# Exploring a minibinder for a Myxococcia VOC domain-containing protein

Target, a VOC domain-containing protein from Myxococcia: MDGIREALDLPPCCQVGFVVPDLQEAISRYEPLFGGFKIVEYGRIEGARFRGVPSPYEIRMGIGYSGDLELELIEWVSGETPHKEFLEAGRSGLHHLSFNVEDLDGVVERAGRLGYEPIWYHAMADEIKYAYLERASDPLLIELTQRPWSGGNVRTD

Starting binder: MTEAELIREMVRITRKAARRLEKENGMPKEQATDVAIIIFMKLFGLRFFDENPDILEELKKQAREAAAAE

Here is the predicted structure of the unmutated complex.
């Protein structure tokens, strides 16, 4: 009997995501340990769905690294999102692990048969998508990302 | 693939994302292009562009030229 691991066949984790109440404070706290973080923000975005409902949102991020592992610090700014839900439940810190996959919708479908629900979904293009998967009684979210060149492993001649 | 082929693919994907921002957010074309580039950089890998600033500059140039041609 194949379990969840075999059915999802996830690649190695490529990112650890944190939700924090104050991005600058979190960056100041973690720079001594991990080195610099680059702030990423792009304002209010429409097109994402939260628990199936269109949900305009804004977040700010700090992106850092521990070796090849990406560290993402997320500050919620506005909108109905899993980040807001997390903070309103009185939580901060470790929010999700992220995995870069070739066929995000296919993994979402297979995961759904195993009790995972895509509570956060955004397709910015056919080639660029992400989702958070939630499973009952599991506080850890699994993020799936889809991008053509898997985390920047690109070679040029 | 060659560097030129890579940049053309990055531009193609970035233009798709920008057009979706224009349609879904009502975002002006220039703004949508710049936001799409930021999103692409983050999803592709910020470290890659830190190590390859000339590729980033060329991506920005070609993405903006492609948007203006539409």
């Amino acid at each position: 009997m194949d379990g969840i691991r075999e059915a999802l066949d996830l690649p190695p984790c490529c990112q650890v995501g944190f939700v924090v109440p104050d991005l600058q404070e979190a960056i100041s706290r973690y720079e001594p340990l991990f080195g610099g973080f680059k702030i990423v923000e792009y304002g209010r975005i429409e097109g994402a769905r939260f628990r199936g409902v269109p949900s305009p949102y804004e977040i700010r991020m700090g992106i850092g690294y521990s070796g090849d592992l990406e560290l993402e610090l997320i500050e919620w700014v506005s909108g109905e999102t899993p980040h807001k839900e997390f903070l309103e439940a009185g939580r901060s810190g470790l929010h999700h692990l992220s995995f870069n996959v070739e066929d995000l919708d296919g993994v979402v479908e297979r995961a759904g048969r195993l009790g995972y629900e895509p509570i956060w979904y955004h397709a910015m293009a056919d080639e660029i998508k992400y989702a958070y998967l939630e499973r009952a009684s599991d506080p850890l979210l699994i993020e799936l990302t889809q991008r053509p060149w898997s985390g920047g492993n690109v070679r040029t001649d | 693939m060659t560097e030129a082929e890579l940049i053309r693919e990055m531009v193609r994907i970035t233009r798709k994302a920008a057009r979706r921002l224009e349609k879904e957010n009502g975002m002006p074309k220039e703004q949508a292009t710049d936001v799409a580039i930021i999103i692409f950089m983050k999803l592709f890998g910020l470290r890659f562009f830190d190590e390859n600033p000339d590729i980033l500059e060329e991506l920005k140039k070609q993405a903006r030229e492609a948007a203006a041609a539409e």

All structures and effects here are computed rather than measured, and real binding may differ.

## 1. What does threonine in place of the binder's Val35 do?

Prediction: Binding is expected to stay about the same, so the starting design remains the running best. Valine rests against target Tyr42, while the similarly sized but more polar threonine only grazes Tyr42 and Ile45.

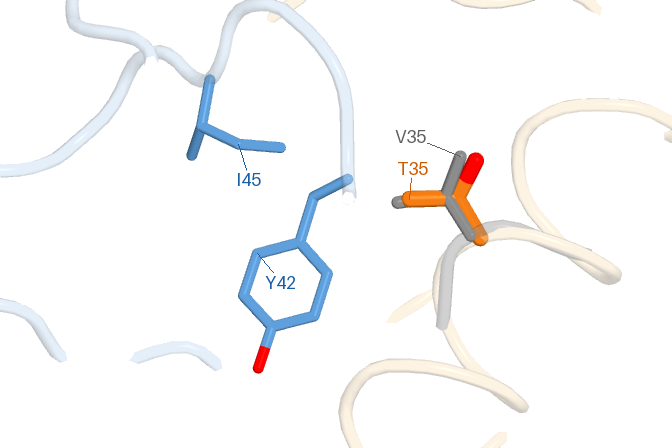
Threonine in place of Val35 near target Tyr42 and Ile45, with the old side chain gray, the new orange and the target blue. Throughout, dashed lines are the polar contacts of just the one model drawn; the discussion ignores those that don't recur across predictions.

## 2. What about glutamate in place of the binder's Asp50?

Prediction: The modelled interaction hardly changes, and Asp50 stays. Aspartate forms a salt bridge with target Lys38, which the longer glutamate merely brushes, suggesting that this pairing contributes little.

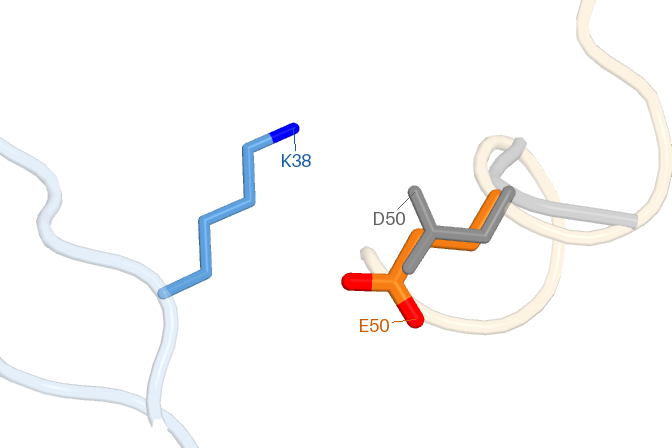
Glutamate in place of Asp50, near target Lys38.

## 3. How does histidine in place of the binder's Asn25 fare?

Prediction: This design is predicted to bind about as well and is not adopted. Asparagine touches target Ile45 and Glu46 and hydrogen-bonds to the Glu46 backbone. Histidine keeps only the packing against Glu46, and binder Phe44 loses hold of target Gly152, at little apparent cost.

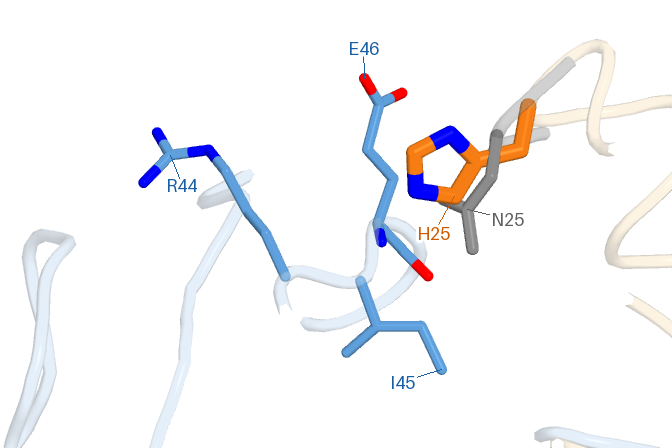
Histidine in place of Asn25, near target Arg44, Ile45 and Glu46.

## 4. What happens with arginine in place of the binder's Leu46?

Prediction: The modelled interaction gets much weaker, so Leu46 stays. Leucine, on the third helix, lies against target Ile63. Arginine reaches Val40 as well, but brings its positive charge close to target Lys38. Repulsion beside a nonpolar patch is the likely problem.

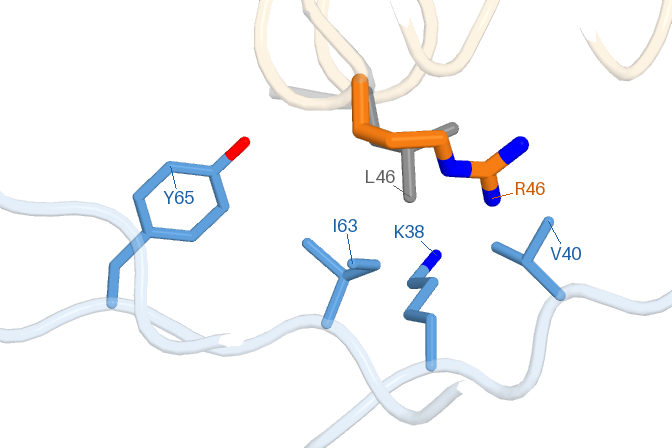
Arginine in place of Leu46, near target Lys38, Val40, Ile63 and Tyr65.

## 5. What does leucine in place of the binder's Val35 do?

Prediction: This design is predicted to bind better and becomes the running best. Like valine, leucine packs against target Tyr42, and binder Arg20 now also meets target Ala125. The longer nonpolar side chain may fit the ring better, though the contacts change little.

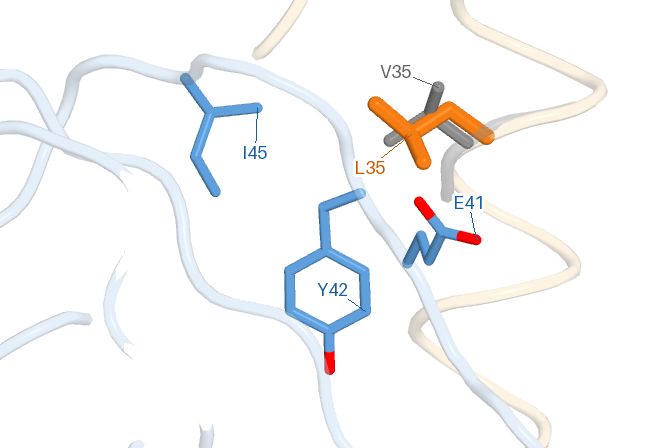
Leucine in place of Val35, near target Glu41, Tyr42 and Ile45.

## 6. What about glutamate in place of the binder's Lys42?

Prediction: The replacement is expected to hurt and is dropped. Lysine, on the second helix, lies across target Val40 and Ile63 and forms a salt bridge with Glu72. Glutamate keeps Val40 and hydrogen-bonds to target Tyr42, but sits near the target's Glu70 and Glu72, probably turning attraction into repulsion.

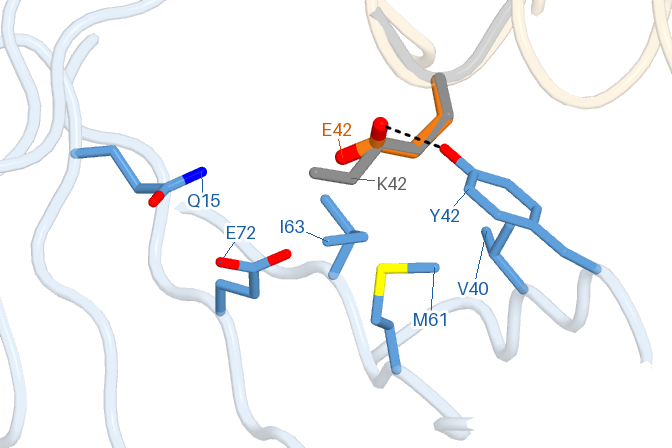
Glutamate in place of Lys42, near target Val40, Tyr42, Ile63 and Glu72.

## 7. How does phenylalanine in place of the binder's Ile38 fare?

Prediction: Predicted binding is far worse, so Ile38 stays. Isoleucine touches target Tyr42, and phenylalanine adds Val40. Elsewhere, however, binder Arg20 loses target Ala125 and its salt bridge with Asp126. The bulky ring may disturb how the binder sits.

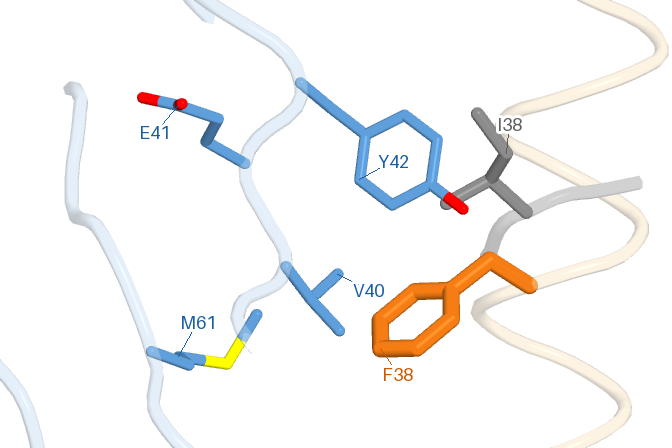
Phenylalanine in place of Ile38, near target Val40, Glu41, Tyr42 and Met61.

## 8. What if the binder has valine in place of Ile38, glutamine in place of Leu43, aspartate in place of Arg47 and leucine in place of Phe48?

Prediction: Together these are expected to hurt badly, and none is kept. The binder shifts, with valine touching target Val40 as well as Tyr42. Glutamine trades leucine's nonpolar contacts with target Met124 and Ile128 for others, including a hydrogen bond to Asn100. Aspartate puts a like charge beside target Asp68, formerly arginine's salt-bridge partner, and position 48 loses target Val154. Lost packing and repulsion are plausible causes, but no replacement can be singled out.

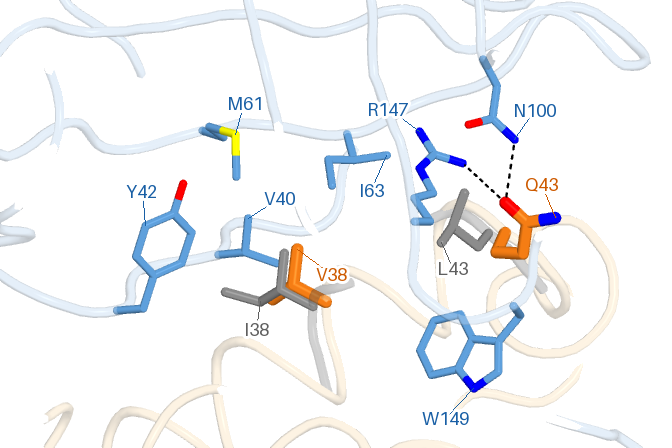
Glutamine in place of Leu43 and valine in place of Ile38 near target Val40, Tyr42, Asn100 and Arg147, with the old binder overlaid on the new pose.

## 9. What if the binder has glutamine in place of Leu6, leucine in place of Ile13, tyrosine in place of Gly45 and isoleucine in place of Leu46?

Prediction: The modelled interaction gets much weaker, and the running best stands. Position 6 gives up its packing on target Trp149 and Val154, and position 13 loses target Ile128. Tyrosine reaches target Arg147, Pro148 and Trp149, where glycine made no lasting contact, and Ile46 adds target Lys38 and Tyr65. Binder Lys42 also loses its salt bridge. The blame cannot be divided among the replacements.

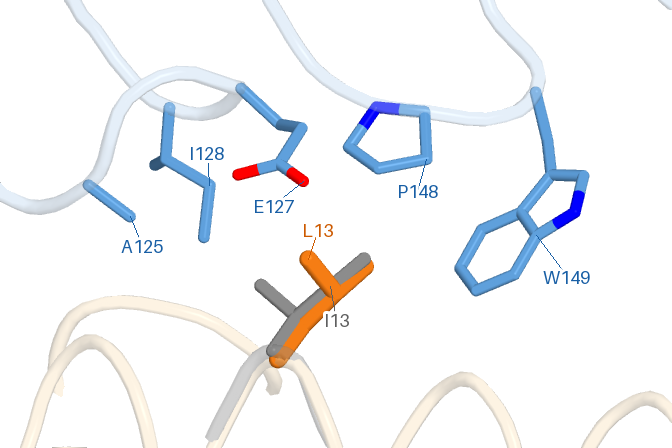
Leucine in place of Ile13, near target Glu127, Ile128, Pro148 and Trp149.

## 10. What does glutamate in place of the binder's Ala18 do?

Prediction: Little change in binding is expected, and Ala18 stays. Neither side chain at this first-helix position makes lasting contact with the target, which probably explains the tolerance.

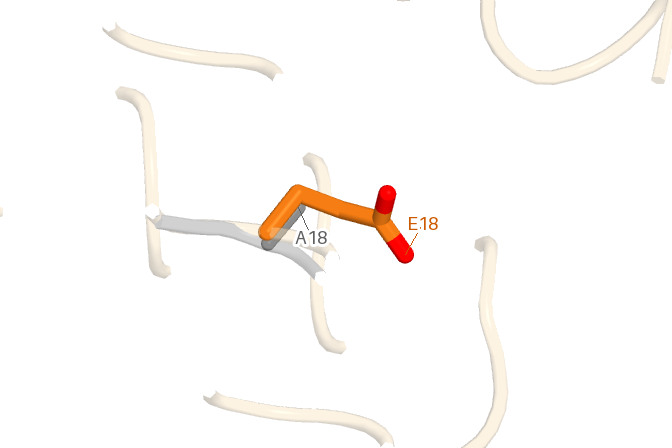
Glutamate in place of Ala18, with no target residue close enough to draw.

## 11. What if the binder has tyrosine in place of Lys16, lysine in place of Arg20, arginine in place of Phe40 and asparagine in place of Phe48?

Prediction: This design is predicted to bind far worse and is set aside. Tyrosine gives up salt bridges with target Asp126 and Glu127, though it hydrogen-bonds to the latter. Lys20 pairs with both acids but loses arginine's hold on target Ala123 and Met124. Arg40 leans on target Trp149, and Asn48 loses target Val154. The binder shifts, perhaps because polar side chains replace both phenylalanines, but the cause is not isolated.

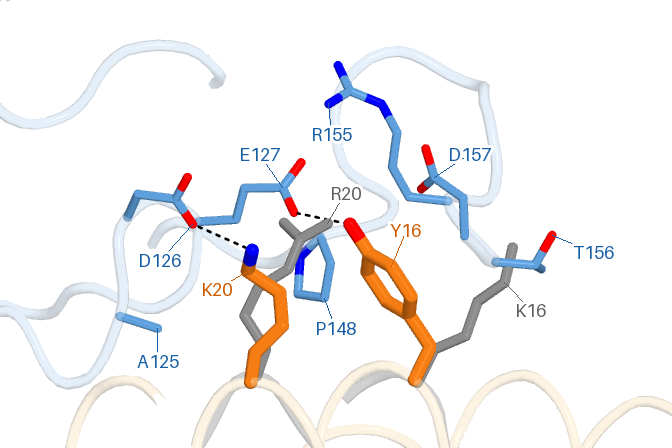
Tyrosine in place of Lys16 and lysine in place of Arg20 near target Asp126, Glu127 and Pro148, with the old binder overlaid on the new pose.

## 12. What about tryptophan in place of the binder's Leu6?

Prediction: The modelled interaction holds roughly steady, so Leu6 stays. Both side chains cover target Trp149 and Val154, while binder Met1 loses target Trp149 and Asp157. Extra bulk seems tolerated but unrewarded.

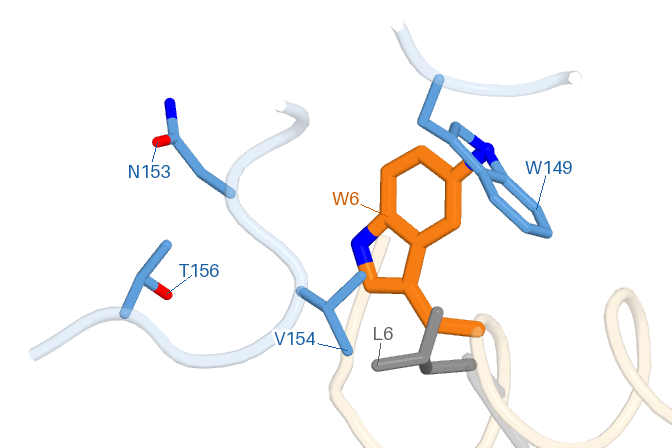
Tryptophan in place of Leu6, near target Trp149, Val154 and Thr156.

## 13. How does leucine in place of the binder's Gly45 fare?

Prediction: It is expected to hurt greatly, and glycine stays. Leucine gains a contact with target Trp149, but binder Ala17 loses target Met124 and binder Ile38 loses target Tyr42. Position 45 links the second and third helices, and this turn may need glycine's backbone freedom, which would also fit design 9.

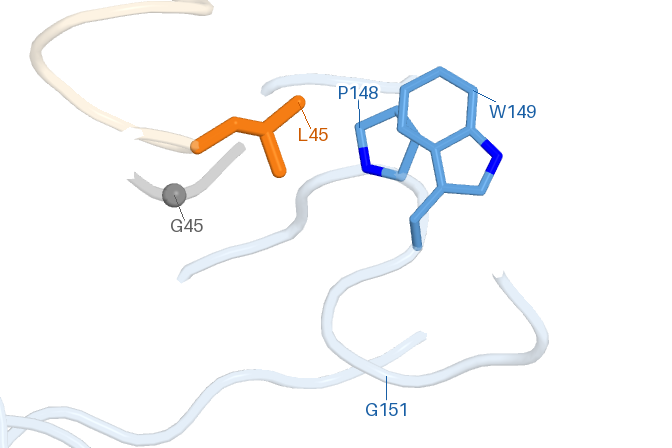
Leucine in place of Gly45, near target Pro148, Trp149 and Gly151.

## 14. What happens with tryptophan in place of the binder's Glu3?

Prediction: Predicted binding is essentially unchanged, and the replacement is not kept. Tryptophan rests on target Thr156, which glutamate only skims, but this contact near both chains' ends appears to add little.

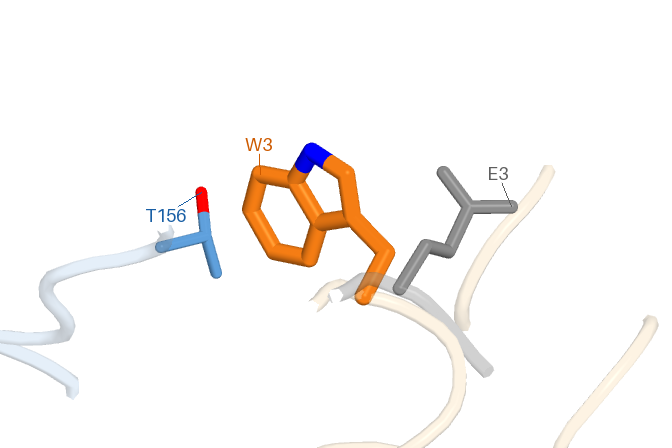
Tryptophan in place of Glu3, near target Thr156.

## 15. What does phenylalanine in place of the binder's Leu43 do?

Prediction: The modelled interaction gets stronger, and this design, which retains Leu35, becomes the running best. Phenylalanine gives up leucine's backbone hydrogen bond with target Arg147, but keeps Met124 and Ile128 and reaches Tyr130. Binder Ile39 now meets Ile128 too. The ring probably fills this nonpolar site more completely.

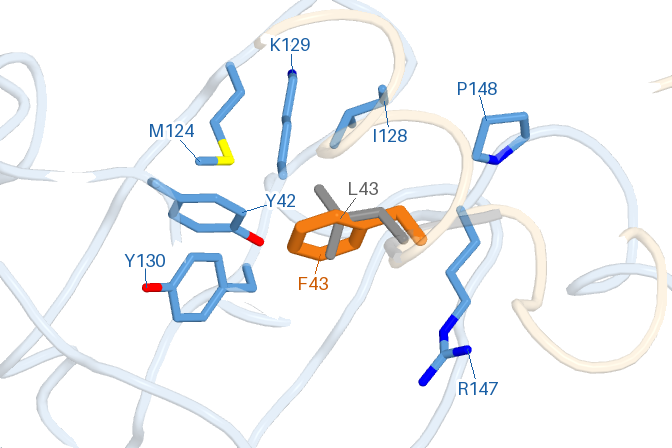
Phenylalanine in place of Leu43, near target Met124, Ile128, Tyr130 and Arg147.

## 16. What if the binder has arginine in place of Glu3, valine in place of Ile7, glutamine in place of Lys16 and tyrosine in place of Phe48?

Prediction: This design is predicted to bind better, and all four replacements carry forward. Glutamine exchanges salt bridges with target Asp126 and Glu127 for packing on Ala125 and a hydrogen bond to the Asp126 backbone. Position 3 loosens its contact with target Thr156, position 7 remains away from the target, and position 48 loses its faint touch on target Gly152 and Val154. The contacts offer no clear explanation, and no single replacement earns the credit.

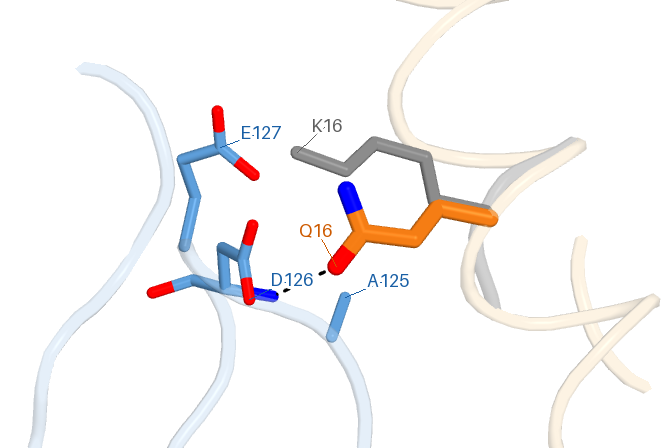
Glutamine in place of Lys16, near target Ala125, Asp126 and Glu127.

## What this target wants from a binder

Design 16 is the best overall and is predicted to bind far better than the start. It carries Arg3, Val7, Gln16, Leu35, Phe43 and Tyr48.

Final binder: MTRAELVREMVRITRQAARRLEKENGMPKEQATDLAIIIFMKFFGLRYFDENPDILEELKKQAREAAAAE

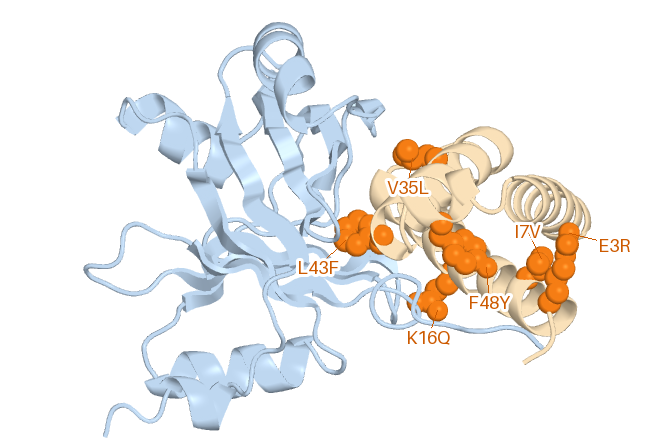
The final complex, with the target pale blue, the binder pale orange and side chains that differ from the start as orange spheres.

The predictions favor nonpolar side chains of the right size: leucine at binder position 35 against target Tyr42, phenylalanine at 43 against target Met124, Ile128 and Tyr130, and leucine at 46 against target Ile63. Binder Leu6, Ile13 and Phe44 gather around target Trp149.

They also favor a positive charge at binder position 42, facing target Glu72. In the final model, binder Arg12 and Arg20 likewise pair with target Glu127 and Asp126, though neither is tested alone.

They disfavor an acid at binder position 42, arginine at 46, phenylalanine at 38 and a bulky replacement for Gly45. Positions 3, 18, 25 and 50 look more forgiving, and an added contact does not by itself mean better predicted binding.